Client: The target is the PqqD family protein of the HPr-rel-A system from Rhodocyclus tenuis.

Target sequence: MIRYGLYSSSLVFRHFDGGDLSVVFDPRSGDTHLLDAVSFETCQVLVSGPATVDQIKRSMLVEFTAEDPAMICQAVDAAIERLRYSGLLGSVSN

Starting minibinder: SSLEELIEELKEKMEPYLTPEQREHIDNMEITVEDEDGNFLGTEEDGALEGLALPPNATPAVPRDEDGNVIFVFAAQDEDGDVVFILIKVPN

A model of the two together, with the target as the first chain:
């Protein structure tokens, strides 16, 4: 089972009032990334440690109870791919 | 000055994201600075940009506010190394 983990423990997150959007600053690259709600919450799960896709999806289904479960699971898959492409997370052996 | 250099760097990094109308009004951009918790630190007119530096290869995030207006957001560091956020609106 593949686990994902954040590459950095020093990410800085900022949430914007009035919306579900956040930003994350990655001090390793100097990049600032825009995060939707599912991407932000995915990062919050991973701050606590590596997790599998299934663990992330279960957490998101608890967090987003008013949404269609299939849409949330698809959003998690998309969030993981965007976060991997942005260099914020990767697979880990444990 | 280092302030003028920072402002020109911000404009340069914003360029790929600007509409033609925003590009025409870029010199009227409104700049505020917040700490990493979202507390207001000041505007450009308050001197809040003094001593701030962008990281190498900085790119903005471009969210929208509650009224739908585009905001350009940069992370920067002050002289103590603390992270702050620079928020920029370009009037139309």
């Amino acid at each position: 089972m593949i686990r994902y983990g954040l590459y950095s423990s020093s990410l800085v997150f900022r949430h914007f009032d009035g919306g579900d959007l956040s930003v994350v600053f990655d001090p390793r690259s100097g990049d600032t990334h825009l995060l939707d709600a599912v991407s932000f919450e995915t990062c919050q799960v991973l701050v606590s440690g590596p997790a599998t896709v299934d663990q992330i999806k279960r957490s998101m289904l608890v967090e987003f109870t008013a949404e269609d479960p299939a849409m949330i699971c698809q959003a998690v898959d998309a969030a993981i791919e965007r976060l991997r492409y942005s260099g914020l997370l990767g697979s880990v052996s444990n | 000055s280092s302030l003028e250099e920072l402002i020109e760097e911000l404009k340069e990094k914003m360029e790929p994201y600007l509409t033609p109308e925003q590009r025409e009004h870029i010199d009227n951009m409104e700049i505020t600075v917040e700490d990493e918790d979202g507390n207001f630190l000041g505007t450009e007119e308050d001197g809040a940009l003094e001593g701030l530096a962008l990281p190498p290869n900085a790119t903005p995030a471009v969210p929208r506010d509650e009224d739908g207006n585009v905001i350009f957001v940069f992370a920067a560091q002050d002289e103590d190394g603390d992270v702050v956020f620079i928020l920029i609106k370009v009037p139309n």

Consultant: Every structure and every effect on binding discussed here comes from computational prediction rather than measurement.

Client: What does Gln22Glu do? Gln22 sits in the binder's second helix and has no lasting contact with the target.

Consultant: Computed binding goes up, and this variant becomes the current lead. Glu22 also stays clear of the target, but the fit changes elsewhere. Binder Ala61 gains a backbone hydrogen bond with target Thr32 and a contact with target His33, while binder Phe85 reaches target Phe25. Any benefit seems indirect, and the contacts don't show how the added negative charge produces it.

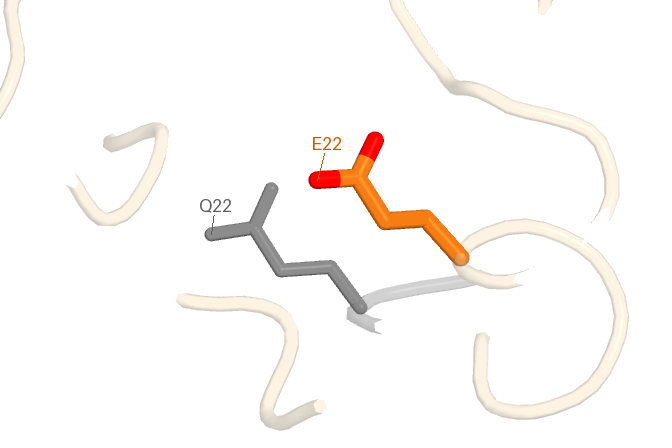
Gln22Glu has no target residue near enough to draw; in the close-ups, the old side chain is gray, the new one orange and target residues blue. The close-ups each come from a single predicted structure, whose polar contacts are dashed; the description keeps to bonds found in a majority of the models.

Client: How about Arg64Val, in the binder's third strand? The arginine doesn't consistently touch the target.

Consultant: The modelled interaction gets weaker, so Arg64 stays. Val64 only grazes target Leu21. Meanwhile, backbone hydrogen bonds from binder Thr59 to target Gly30 and from binder Ala61 to target Thr32 disappear, as does Ala61's contact with target His33. The substitution may shift the stretch of binder that runs along the target's strand.

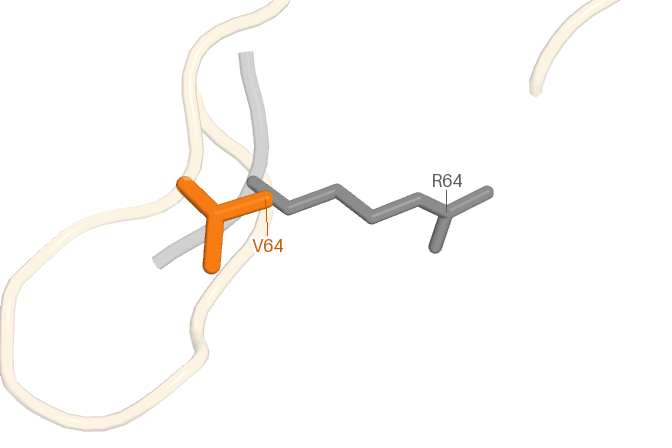
Arg64Val is shown up close, with no target residue within drawing range.

Client: And Asp37Glu? That binder loop residue just brushes target Arg14.

Consultant: Computed binding is about the same, and the current lead keeps Asp37. Glutamate preserves the charge and, despite its extra length, still only brushes Arg14. Binder Ala61 loses its contact with target His33, which suggests that this contact matters little on its own.

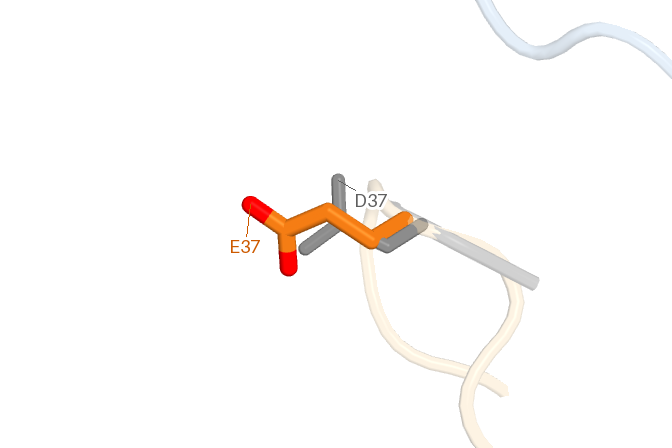
This view of Asp37Glu has no target residue close enough to include.

Client: Asn57, in a binder loop, lightly touches target Ser29, Gly30 and Asp31. What happens with Asn57Ile?

Consultant: It is predicted to diminish binding sharply and is dropped. The variant has no reliable placement on the target, so there are no new contacts to read. Asparagine probably suits this polar target loop better than a branched hydrocarbon does. It also tolerates backbone angles that isoleucine resists, which could matter for the binder loop's shape.

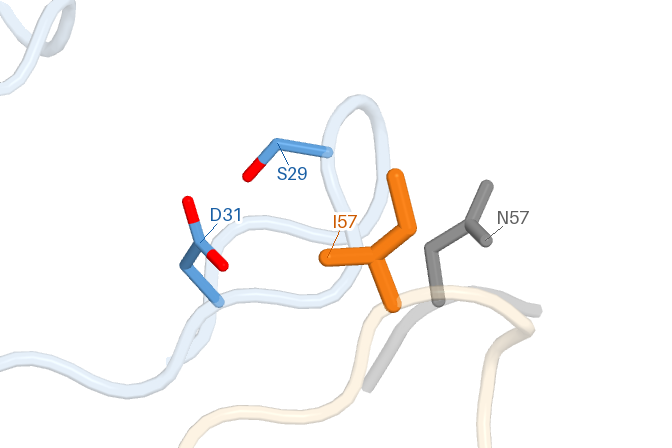
Asn57Ile appears beside target Ser29 and Asp31.

Client: What about Glu34Lys? Glu34, in the binder's first strand, forms a salt bridge with target Arg14.

Consultant: Computed binding goes down, and the glutamate is retained. Lys34 puts a positive charge next to the positive Arg14, so the likely cost is an attraction turned into a repulsion. Binder Leu87 picks up a contact with target Phe16, but that apparently doesn't compensate.

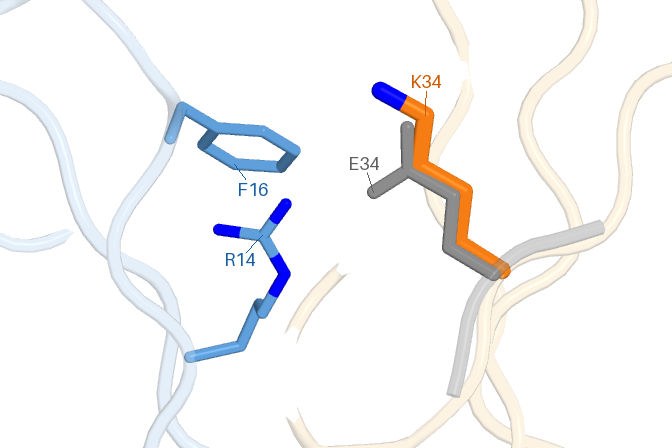
Glu34Lys is drawn with target Arg14 and Phe16.

Client: Ala75, in the binder's fourth strand, rests against target Phe25. How does Ala75Tyr fare?

Consultant: The modelled interaction gets much weaker, so the substitution is set aside. No dependable arrangement of the complex emerges. Two aromatic rings can pack well together, but where a methyl group already reaches Phe25 there is probably too little room for tyrosine.

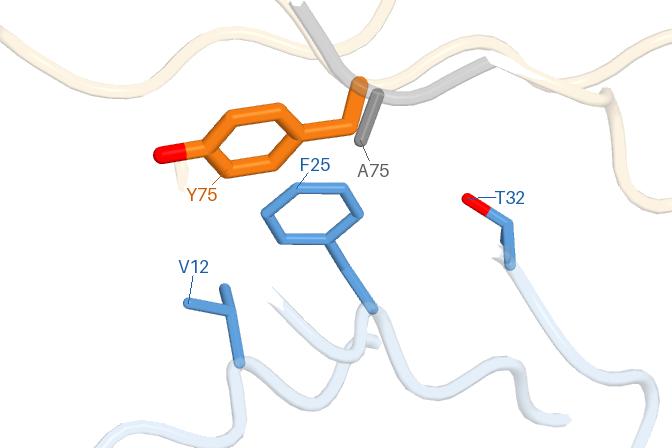
Target Val12, Phe25 and Thr32 accompany this close-up of Ala75Tyr.

Client: What of Ala58Ile? This binder loop alanine makes only glancing contact with target Gly30.

Consultant: That is predicted to diminish binding, and Ala58 remains. Ile58 does settle against target Phe25 and Gly30. However, binder Pro55 loses Gly30, and binder Ala61 loses both its backbone hydrogen bond with target Thr32 and its contact with target His33. The larger side chain seems to win its own contacts by displacing its neighbours.

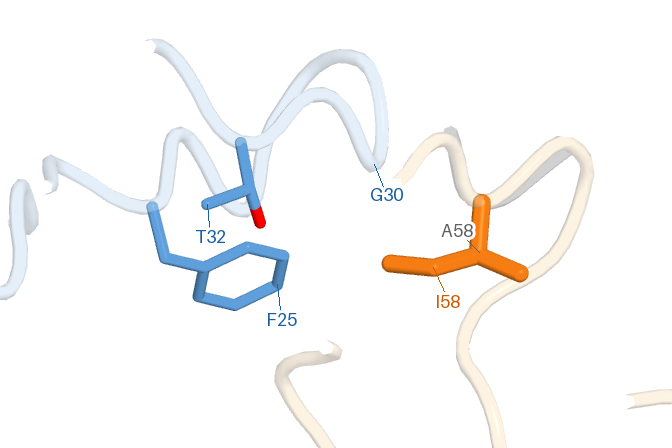
Ala58Ile is pictured with target Phe25, Gly30 and Thr32.

Client: Ala61 itself, in the binder's third strand, has that backbone bond with target Thr32 and lies against Thr32, His33 and Leu34. What does Ala61Asp give?

Consultant: Computed binding goes down steeply, so the alanine stays. The prediction cannot place this variant with any certainty. Aspartate would probably bury a charge where the two backbones meet, giving up favourable contact with water. It is also a poor strand former, which could undermine the pairing.

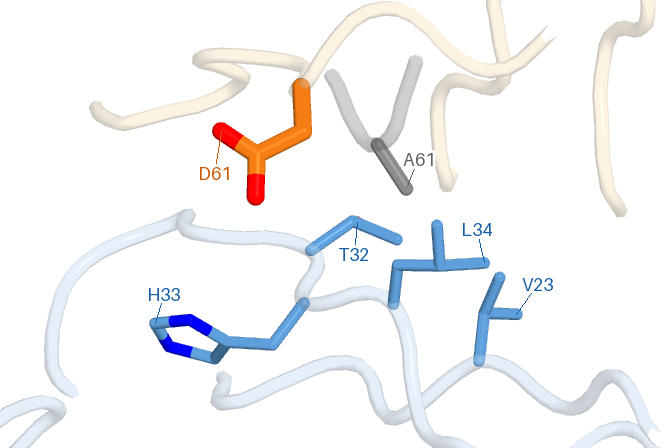
Ala61Asp is overlaid on the current lead's pose, near target Val23, Thr32, His33 and Leu34.

Client: And Phe85Arg, in the binder's fifth strand? The ring nestles among target Val12, Arg14, Val23 and Phe25.

Consultant: This is predicted to diminish binding greatly and isn't kept. The binding arrangement becomes too uncertain to describe. The likely explanation is that a largely nonpolar site loses the ring that fills it and receives a charged group instead, close to the like charge of target Arg14.

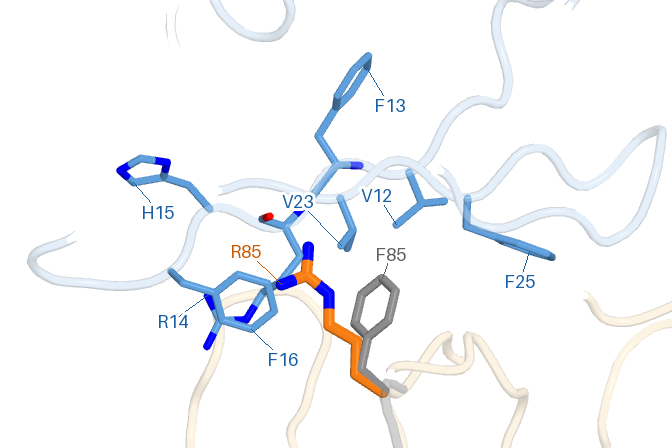
Phe85Arg is superimposed on the current lead's pose, amid target residues including Val12, Arg14, Phe16, Val23 and Phe25.

Client: Asp35, in the binder's first strand, only skims target Arg14. What comes of Asp35Ser?

Consultant: The modelled interaction gets stronger, making Gln22Glu+Asp35Ser the current lead. Ser35 skims Arg14 just as the aspartate does, so the contacts don't explain the gain. One possibility is that removing a charge eases repulsion within the binder's acidic run from Glu34 to Asp37.

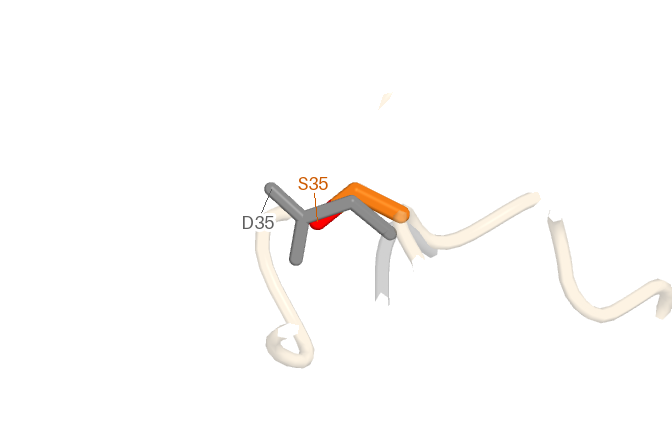
Asp35Ser is shown without target residues, as none lies near enough.

Client: How does Pro55Leu turn out? The proline, in a binder loop, sits against target Phe25 and Gly30.

Consultant: Computed binding goes down by a large margin, and the proline is kept. Leu55 holds both contacts and adds target Pro27, yet binder Thr59 loses its backbone hydrogen bond with target Gly30. Proline's rigid ring may shape the loop for that bond, a role that extra hydrophobic contact apparently cannot replace.

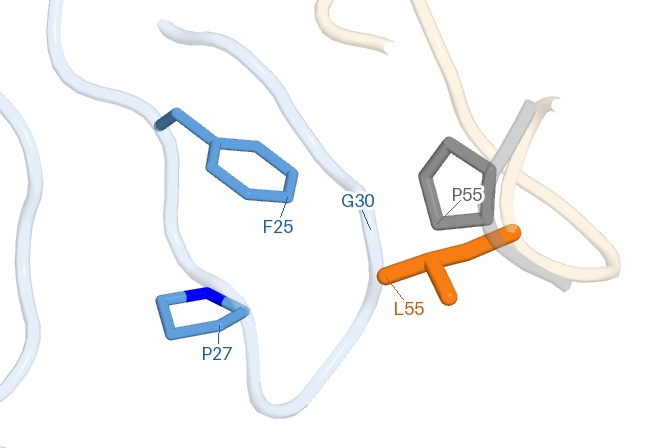
Pro55Leu is seen alongside target Phe25, Pro27 and Gly30.

Client: What about Pro63Thr? This proline is in the binder's third strand, touching target Leu21 and Leu34.

Consultant: It is predicted to boost binding, so the current lead is now Gln22Glu+Asp35Ser+Pro63Thr. Thr63 keeps Leu34 and gives up Leu21, so added contact isn't the explanation. Threonine favours strands and restores the backbone NH that proline lacks, which may make for a more regular strand.

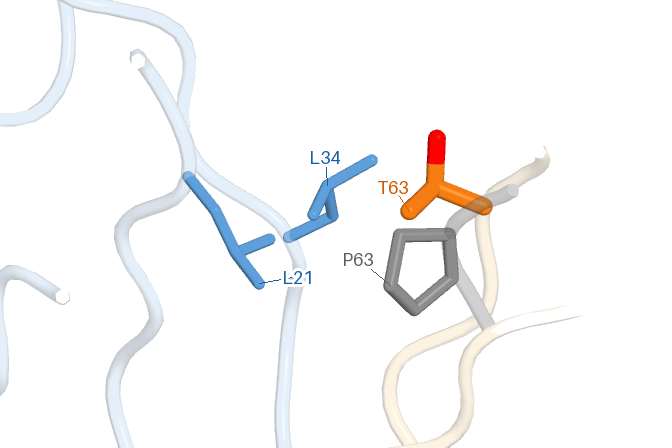
The close-up shows Pro63Thr with target Leu21 and Leu34.

Client: Leu87, in the binder's fifth strand, now leans on target Phe16. What does Leu87Arg do?

Consultant: The modelled interaction is essentially unchanged, and Leu87 stays. Arg87 still lies against Phe16. Arginine's long hydrocarbon stem can plausibly stand in for leucine here, with its charged tip left in water.

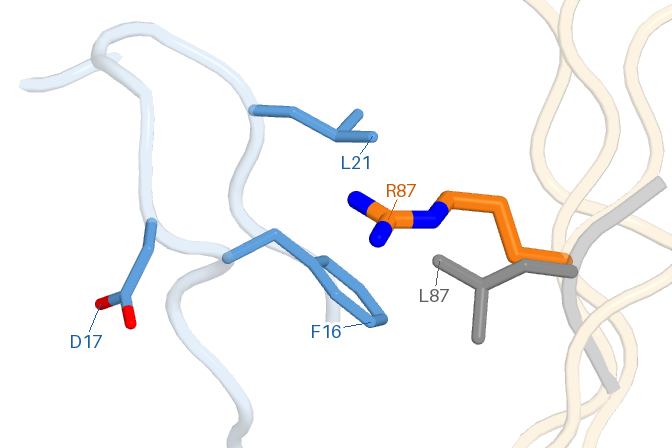
Leu87Arg is displayed with target Phe16, Asp17 and Leu21.

Client: And Phe85Tyr? In the current lead, binder Phe85 touches target Val12, Arg14, Phe16, Val23 and Phe25.

Consultant: The modelled interaction gets far weaker, so phenylalanine remains. Tyr85 keeps Arg14, Phe16 and Val23 but loses Val12 and Phe25, and a new hydrogen bond from binder Ala75's backbone to target Thr32 doesn't make up for it. The hydroxyl probably forces the ring out of position. Together with the arginine variant, this suggests a site that tolerates neither extra length nor a polar tip.

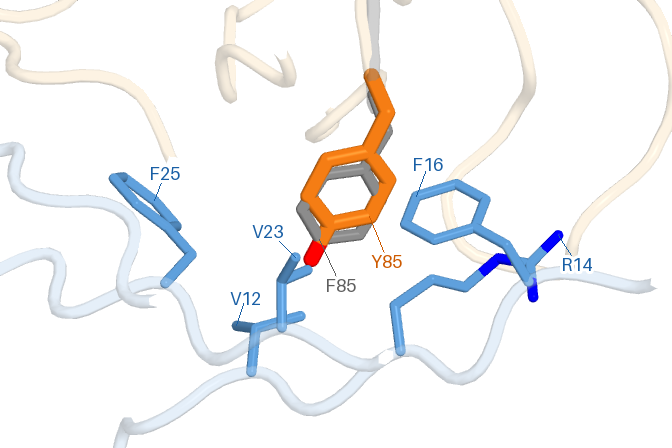
Phe85Tyr is set among target Val12, Arg14, Phe16, Val23 and Phe25.

Client: What happens with Ala75Ile, at the binder alanine that meets target Phe25?

Consultant: Computed binding goes down heavily, and Ala75 is retained. As with tyrosine, no trustworthy complex is predicted. Isoleucine is nonpolar and well suited to strands, so the fault the two replacements most likely share is bulk.

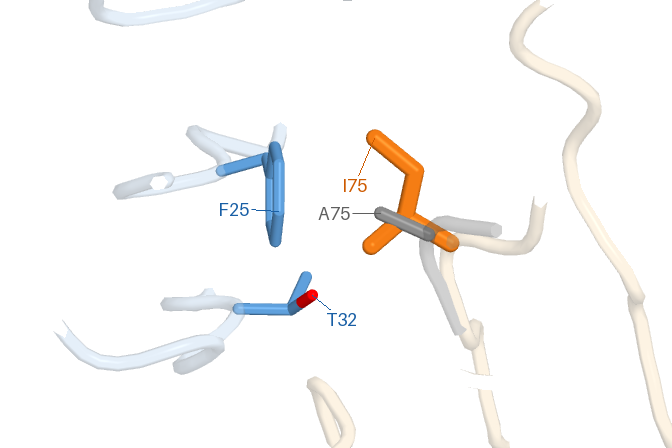
Ala75Ile is viewed next to target Phe25 and Thr32.

Client: Binder Glu36 lies in a loop, against target Val12. How does Glu36Arg compare?

Consultant: Computed binding holds about level, and the current lead keeps Glu36. Arg36 maintains the contact with Val12. Since valine is uncharged, the contact probably uses the nonpolar stem that both side chains offer. That would explain why reversing the charge matters less here than at binder position 34.

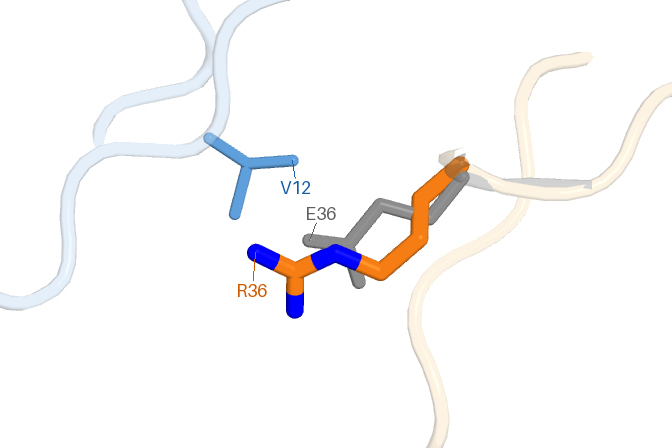
Glu36Arg is shown with target Val12.

Client: What about Val83Ala? The valine, in the binder's fifth strand, fits against target Val12 and Phe25.

Consultant: The substitution is predicted to diminish binding severely and is left out. Ala83 no longer keeps hold of any target residue. Removing valine's branches probably leaves a gap in the hydrophobic contact, so a small side chain appears to suit position 75 but not position 83, although both face Phe25.

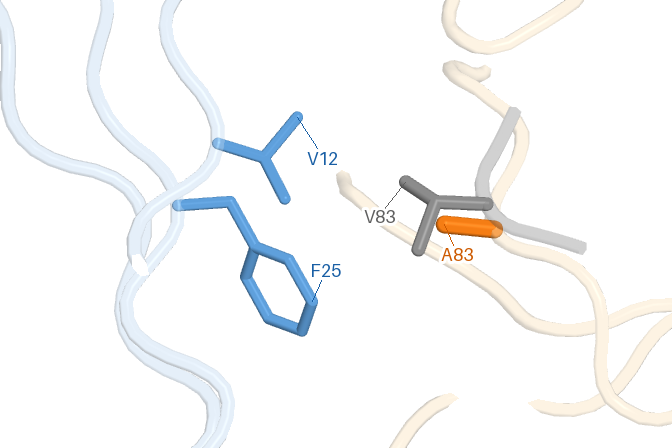
Val83Ala appears with target Val12 and Phe25.

Client: And Thr59Ser? This binder loop threonine makes backbone hydrogen bonds with target Gly30 and Thr32, and it both hydrogen-bonds to and presses against target Asp31.

Consultant: The modelled interaction hardly changes, so Thr59 stays. Ser59 preserves all those hydrogen bonds and loses only the packing against Asp31. The backbone and hydroxyl seem to do the work, with threonine's methyl group adding little.

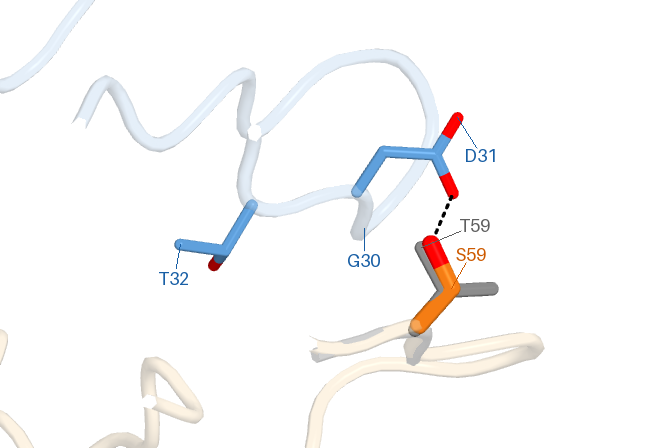
Thr59Ser is drawn beside target Gly30, Asp31 and Thr32.

Client: Which design comes out best overall?

Consultant: The one carrying Gln22Glu+Asp35Ser+Pro63Thr. Its computed binding is far stronger than the starting design's, and its interface is predicted with confidence.

Final sequence: SSLEELIEELKEKMEPYLTPEEREHIDNMEITVESEDGNFLGTEEDGALEGLALPPNATPAVTRDEDGNVIFVFAAQDEDGDVVFILIKVPN

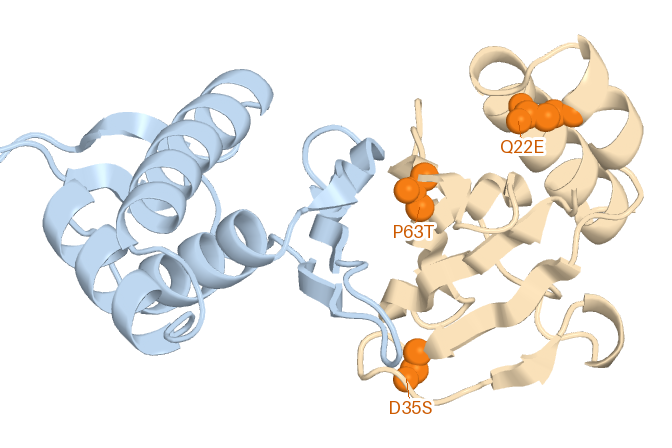
The whole final complex has the target in pale blue, the binder in pale orange and the side chains that differ from the start as orange spheres.

Client: So what does this target want from a binder?

Consultant: The predictions favor a closely fitted hydrophobic patch over target Val12, Phe16, Val23 and Phe25. On the binder, that means phenylalanine at 85, valine's bulk at 83 and a small alanine at 75. Binder Val73 and Leu87 also cover Phe16, though Val73 is untested.

They also favor backbone pairing with target Gly30 and Thr32, through a small hydroxyl-bearing residue at binder position 59 and alanine at 61. The binder loop leading into that stretch does best with Pro55, Asn57 and Ala58, and the strand does better with threonine than proline at 63 and with arginine than valine at 64. Target Arg14 calls for an acidic partner at binder position 34. Glu22 and Ser35 help for reasons the contacts leave unclear, while binder positions 36 and 87 accept arginine and 37 accepts either acid.

The things to avoid in the binder are bulk at 58 or 75, a charge at 61, a polar tip at 85, shrinking 83, a positive charge at 34, and added contacts that come at the expense of the backbone hydrogen bonds.